# Reshaping a minibinder against a Methanobacterium protein

We began with a helical minibinder of 66 residues, resting its third and fourth helices against a dinitrogenase iron-molybdenum cofactor biosynthesis domain-containing protein from Methanobacterium.

Target sequence: MPIKVAAASSDGKLVNQHFGKAQKFLIFEIKDNGEQEFIELRETDPRCGGDPDIKEKTIDLISDCDFLLVSQIGPGAQKKLLSRGVQPLIMPVFIEDALEKLYSLMQDE

Starting binder: WMSIEELVDVYRGFSEEEKREVKKYIEENVDKLSDEEYKEILLKLNEQGLYDILIFLFLARKRARQ

This is the structural model for those sequences.
Amino acid sequence: MPIKVAAASSDGKLVNQHFGKAQKFLIFEIKDNGEQEFIELRETDPRCGGDPDIKEKTIDLISDCDFLLVSQIGPGAQKKLLSRGVQPLIMPVFIEDALEKLYSLMQDE
Amino acid sequence: WMSIEELVDVYRGFSEEEKREVKKYIEENVDKLSDEEYKEILLKLNEQGLYDILIFLFLARKRARQ
Repeated sequence: MPIKVAAASSDGKLVNQHFGKAQKFLIFEIKDNGEQEFIELRETDPRCGGDPDIKEKTIDLISDCDFLLVSQIGPGAQKKLLSRGVQPLIMPVFIEDALEKLYSLMQDE
Repeated sequence: WMSIEELVDVYRGFSEEEKREVKKYIEENVDKLSDEEYKEILLKLNEQGLYDILIFLFLARKRARQ
């Protein structure tokens, strides 16, 4: 089954953003054969930076994804994502490498 | 036998064969976890960097819920 993955990235190459500070999420799909497809860039609204509800809006933004790649994330945000069916993974590496690792781990029986 | 939560504490020290047995056990029992137990286990796995078992548990739960 195809898997949708959000990557928290400021440069489009590295998973380099803490979830609480991330404003840009690149959305990928990993196909059943392991091919990675870039779908779109999603961005948070910069007006909401100090809003206590910004985490919920950010979670809404990527809530259709199965996995979220971040460099760091706190336990409260992790629980909220899991309640929405999104598994965060702390993988501060190149996005391509993170997606390959994720696929490899999914194939491990 | 050990609970899934207890298995997380010792998983890092398991052989590859033992890890395969843990995965089999998870597949057979994942539907018995409460939502809160499930979330706590995944938090612990993520904190410990145990991604092979983390991803397996996540996918097994997703399959069980369909």

Every structure and outcome you will meet here was computed, and none was measured in an experiment.

The binder's third helix lay along a target helix. Binder K39, L42 and L43 covered the stretch from target P75 to S83, while binder E36 and E40 formed salt bridges with target K79. Binder N46 hydrogen-bonded to target Q78 and to the backbone of P88, in a target strand.

The fourth helix supplied a largely hydrophobic face. Binder Y51, L54, I55, F58 and L59 spread over target F67, Q87, L89, M91, L102, L105 and M106. At the edges, binder K23 and K62 paired with target D108 and D66, respectively.

A script chose the mutations, and each mutant was built on and compared with the best design so far, which we will call the incumbent.

## 1. L43->V and Y51->F

Our first mutant combined L43->V with Y51->F, and it ranked higher than the start. On the third helix, valine kept leucine's contacts with target P75 and Q78 but no longer reached K79. On the fourth, phenylalanine still covered target L89 and M91, giving up tyrosine's hydrogen bond to the I90 backbone.

Elsewhere, binder N46 gained contact with target L89, and binder D52 no longer sat close to the like-charged target D108. Less repulsion may have helped, but we could not divide the credit between the mutations. Both were carried forward.

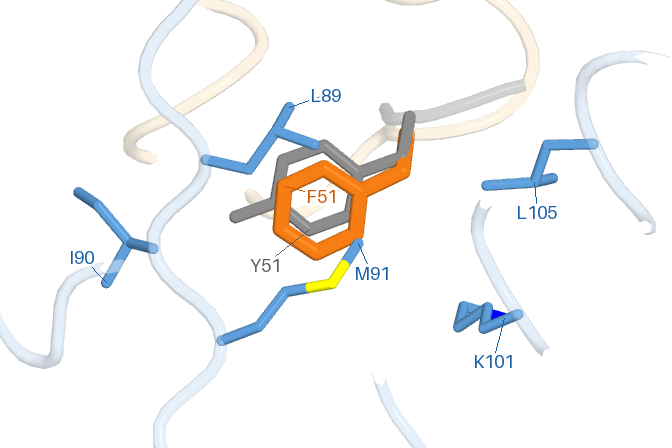
Y51->F is shown near target L89, I90 and M91, with the old side chain gray, the new one orange and target residues blue. Each close-up shows one of several predicted models, with close polar atoms joined by dashes; the text goes by what most predictions agree on, which may be fewer bonds.

## 2. K39->R and E40->I

With K39->R and E40->I, the ranking hardly moved. Arginine lay against target K79, L82 and S83 as lysine had, though without the hydrogen bond to S83. Isoleucine, having no charge, lost the salt bridge and only grazed target K79. Binder E47 meanwhile found a hydrogen bond to target Q78. The lost polar contacts were apparently modest or compensated, and the incumbent stayed.

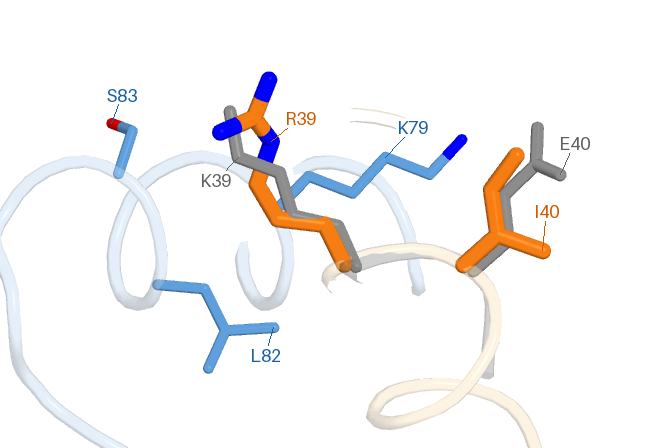
K39->R and E40->I are shown with target K79, L82 and S83.

## 3. E40->I and F51->L

Pairing E40->I with F51->L also left the ranking about level. The salt bridge from binder position 40 to target K79 disappeared again, and binder K39 lost its contact with that lysine. Leucine at 51 held on to target M91 but fell short of L89. This suggested that a full aromatic ring was optional there. We kept neither mutation.

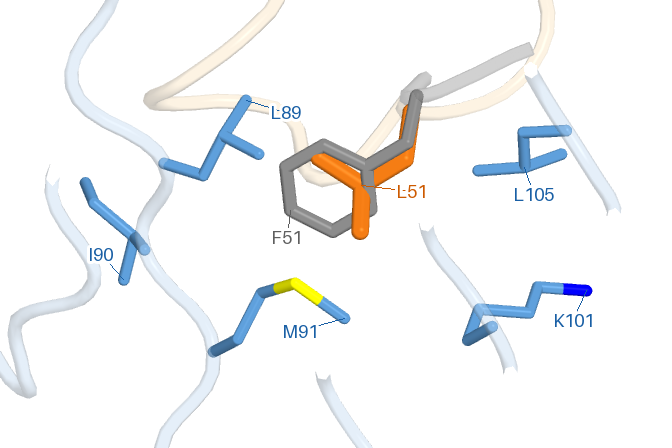
F51->L is shown near target L89, I90 and M91.

## 4. N46->W

The single mutation N46->W was strongly disfavored by the calculation. Look at what the asparagine had been doing: its small amide hydrogen-bonded to target Q78 and to the backbone of P88 and I90, while the residue nestled against L89 and I90. It linked the target's helix and strand at one spot.

With tryptophan, no reliable binding arrangement emerged, so we had no new contacts to inspect. A large ring plausibly could neither fit that space nor reproduce the bonding. N46 stayed.

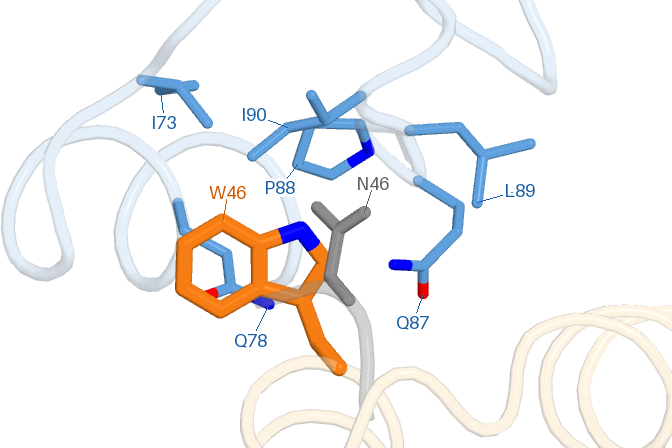
N46->W is shown with target Q78, P88, L89 and I90.

## 5. E36->D and E40->D

Next came E36->D and E40->D, which made no appreciable difference to the ranking. Each shortened an acidic side chain by one carbon. Binder D36 lost steady contact with the target, whereas D40 still formed the salt bridge with target K79, and binder V43 now touched that lysine too. The bridge from position 36 looked expendable, but the incumbent remained.

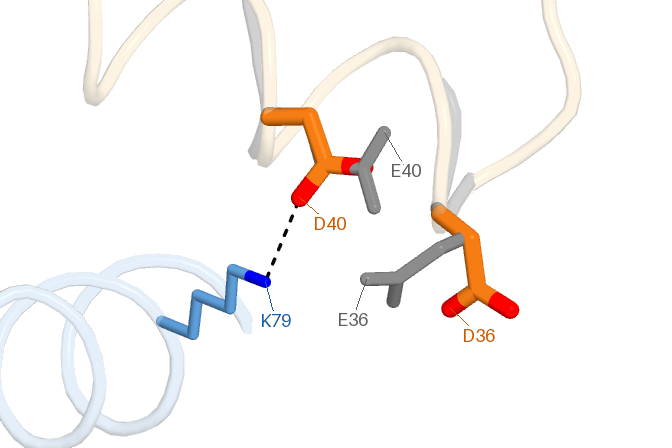
E36->D and E40->D are shown beside target K79.

## 6. F51->T and K62->E

A mutant carrying F51->T and K62->E ranked about even with the incumbent. Threonine retained target M91 and lost L89, much as leucine had. Reversing the charge at binder position 62 removed the salt bridge to target D66, leaving the glutamate without a lasting partner.

Binder K39 and F58 also shed some contacts. The contacts did not explain why so many losses cost so little, and neither mutation was adopted.

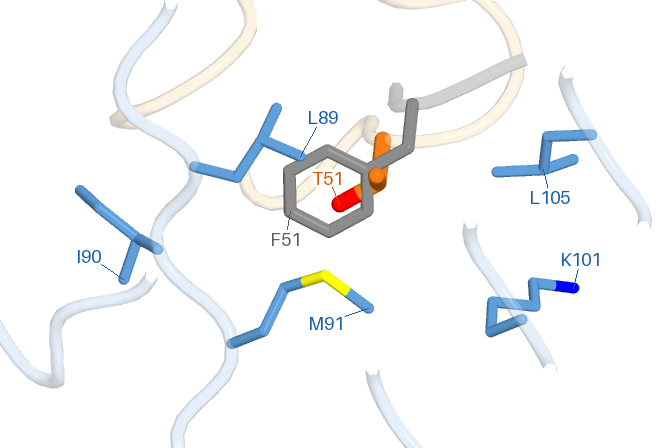
F51->T is shown near target L89, I90 and M91.

## 7. E47->Y and I55->V

Together, E47->Y and I55->V were predicted to boost binding. Binder E47 had merely brushed target P75, Q78 and I90. Tyrosine lay against I90 and hydrogen-bonded to Q78 and the backbone of I73. Its ring and hydroxyl suited a patch that mixed hydrophobic surface with polar groups.

Valine at 55 kept target F67 and L105 but lost isoleucine's contacts with L102 and M106, while binder F58 gained target L82 and G85. The tyrosine offered the more obvious explanation, although no mutant separated the two mutations. Both entered the incumbent.

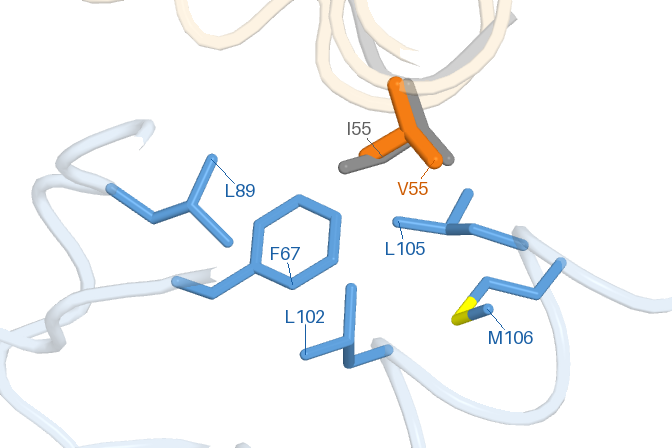
I55->V is shown with target F67, L102, L105 and M106.

## 8. E36->A

On its own, E36->A left the ranking essentially unchanged. Alanine gave up the salt bridge to target K79 and made no steady contact in its place. Salt bridges exposed to water often contribute little, which may have been the case here, especially with binder E40 still available. We retained E36.

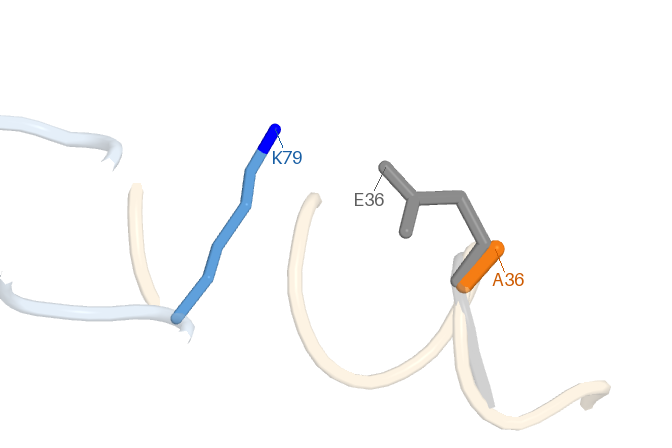
E36->A is shown beside target K79.

## 9. K62->Q

The calculation was similarly indifferent to K62->Q. The neutral glutamine lost lysine's salt bridge with target D66 and only skimmed G85, and binder F58 slipped off target L82. Having now seen both a reversed and a removed charge at 62, we could infer that this peripheral bridge mattered little. The incumbent stood.

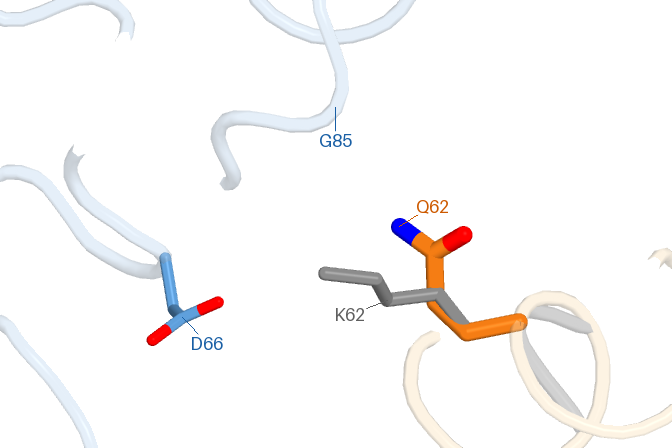
K62->Q is shown with target D66 and G85.

## 10. W1->M

At the binder's amino terminus, W1->M ranked higher. Neither tryptophan nor methionine made steady contact with the target from this loop, so the interface offered no explanation. An effect on the binder's own modelled structure was possible, but that was conjecture. M1 was carried forward.

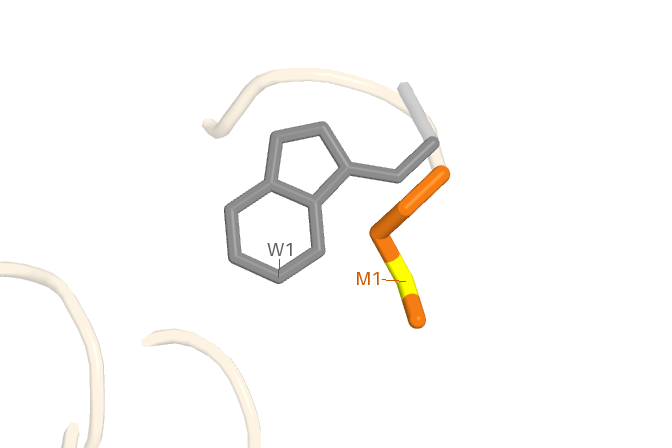
W1->M is shown, with no target residue near enough to draw.

## 11. E17->K and E40->D

Combining E17->K with E40->D produced no real shift in rank. Binder position 17, on the second helix, had no lasting target contact with either charge. Aspartate at 40 preserved the salt bridge to target K79. Binder V43 gained contact with K79, while binder F58 lost target L82. We took neither mutation forward.

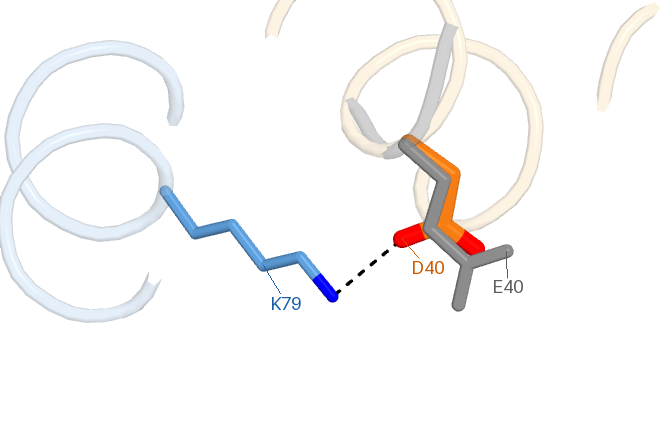
E40->D is shown beside target K79.

## 12. E40->D

Tested alone, E40->D was neither favored nor disfavored by the calculation. The shorter acid paired with target K79 just as glutamate had, presumably because a flexible lysine could meet either length. This also made it unlikely that the previous mutant had hidden two large, opposing effects. E40 remained.

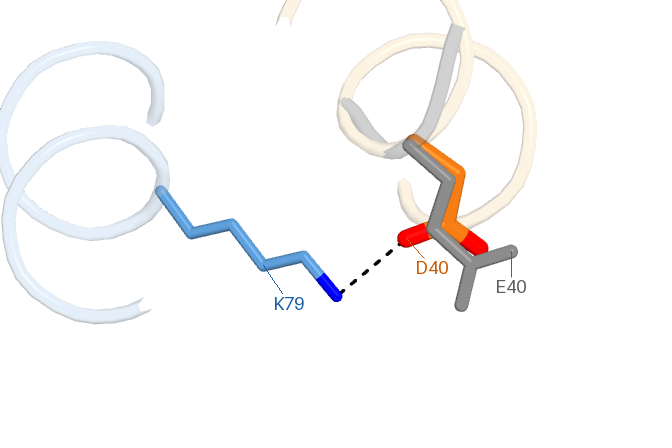
The lone E40->D mutation is shown with target K79.

## 13. N46->L and V55->L

The pair N46->L and V55->L was predicted to diminish binding sharply. Leucine at 46 fitted against target Q78, P88, L89 and I90, but its side chain could make none of asparagine's hydrogen bonds. Binder Y47 also lost its bond to target Q78, although the backbone of binder L42 acquired one.

Leucine at 55 kept target F67 and L105 and added L102. Notice that this extra packing did not rescue the mutant. Covering polar groups without satisfying them is costly, so position 46 was the likelier culprit, though L55 could have contributed. Both mutations were dropped.

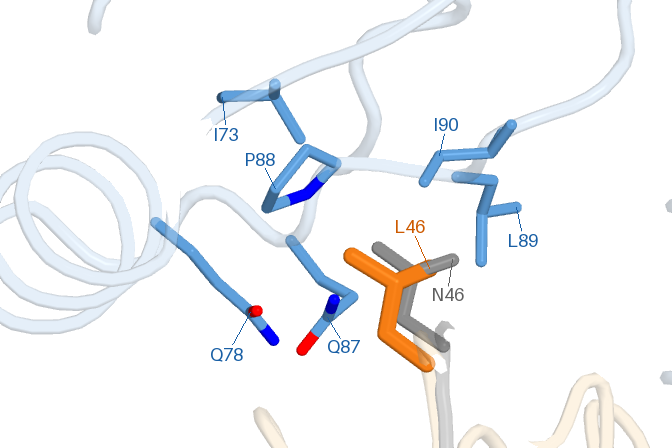
N46->L is shown with target Q78, P88, L89 and I90.

## 14. N46->D

With N46->D, the design ranked lower. Aspartate touched target L89 and I90 and kept the hydrogen bond to the I90 backbone, but those to Q78 and the P88 backbone vanished. New contacts from binder Y47 to target P75 and binder V55 to target M106 did not make up the difference.

Aspartate is nearly the same shape as asparagine, but it carries a charge and its side chain cannot donate a hydrogen bond. Taken with tryptophan and leucine, this suggested that the site needed a compact, neutral group able both to donate and to accept. We kept N46.

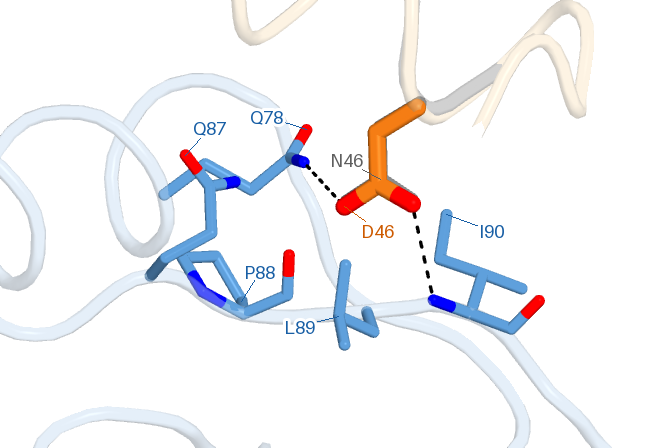
N46->D is shown with target Q78, P88, L89 and I90.

## 15. K39->I and V55->A

The mutant with K39->I and V55->A ranked far lower. Isoleucine at 39 still touched target K79 and L82 but lost S83 entirely, hydrogen bond included. Alanine at 55 reached only target L105, abandoning F67, and binder F58 lost target L82.

The earlier arginine mutant had managed without the S83 hydrogen bond, so that loss alone seemed an insufficient reason. An underfilled hydrophobic patch at 55 was plausible, as was the shorter reach at 39, and we could not separate them. The incumbent held.

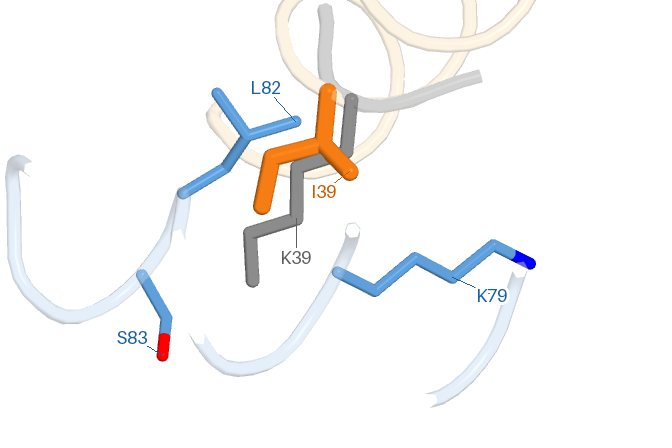
K39->I is shown with target K79, L82 and S83.

## 16. E5->Q and L50->Q

Introducing E5->Q and L50->Q gave a mutant favored by the calculation. Binder position 5 lay in the first helix and position 50 in the loop before the fourth, and neither had steady target contact before or after. The visible difference was that binder V55 now reached target L102. A more polar loop may have let the helix settle, but the contacts did not establish a cause. Both glutamines joined the incumbent.

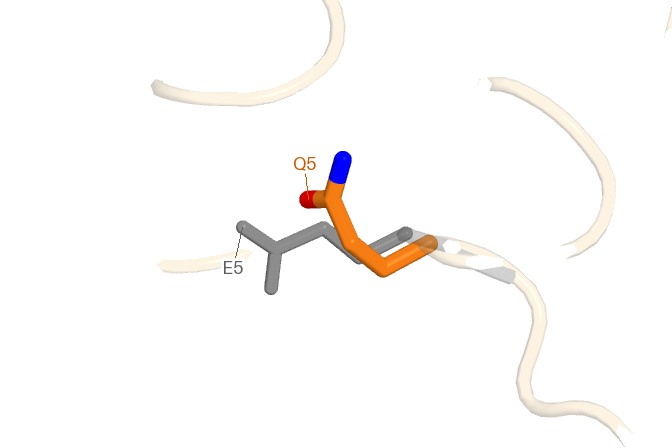
E5->Q is shown, with no target residue close enough to appear.

## 17. L54->Q and F58->Q

The mutations L54->Q and F58->Q were heavily disfavored by the calculation. Binder L54 had rested on target Q87 and L89, whereas glutamine only grazed Q87, P88 and L89. Binder F58 had spanned target F67, L82, G85 and Q87, and its replacement kept only Q87.

The binder shifted on the target, and its V55 lost target L102. These hydrophobic side chains, a helical turn apart, probably helped seat the fourth helix, though we could not weigh them individually. Neither mutation was kept.

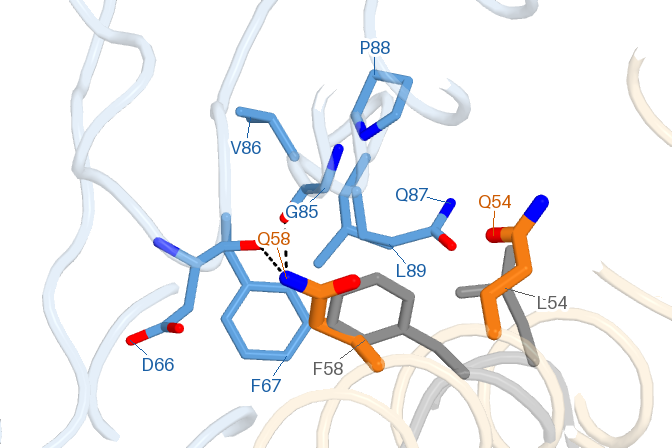
L54->Q and F58->Q are shown with target F67, G85, Q87, P88 and L89.

## The resulting design and the target's preferences

The best design overall was mutant 16, carrying W1->M, E5->Q, L43->V, E47->Y, L50->Q, Y51->F and I55->V. It ranked far higher than the start, and its interface was predicted with confidence.

Final binder: MMSIQELVDVYRGFSEEEKREVKKYIEENVDKLSDEEYKEILVKLNYQGQFDILVFLFLARKRARQ

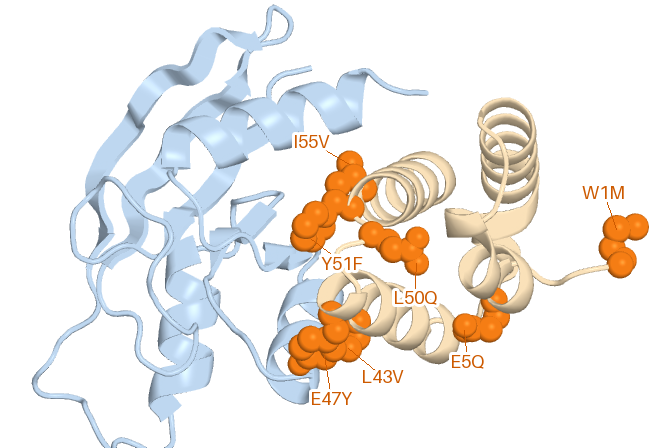
The whole final complex is shown with the target pale blue, the binder pale orange and the side chains that differ from the start as orange spheres.

So what did this target want? Most clearly, the predictions favored asparagine at binder position 46, bonding to target Q78 and the backbone of P88 and I90. Beside it they favored tyrosine at 47, reaching target I73, P75, Q78 and I90, although it was only tested alongside V55.

They also favored a hydrophobic face on the fourth helix, with binder L54, V55 and F58 covering the target's surface around F67, L89, L102 and L105. On the third helix, a long side chain at 39 and valine at 43 fitted along the target helix. Binder L42 and L59 contributed nonpolar contacts but were never varied.

Position 51 was more forgiving, as were the salt bridges from binder positions 36, 40 and 62, and some gains came from residues away from the interface. The predictions argued against bulky, purely hydrophobic or acidic replacements at 46, against making 54 and 58 polar together, and against combining isoleucine at 39 with alanine at 55.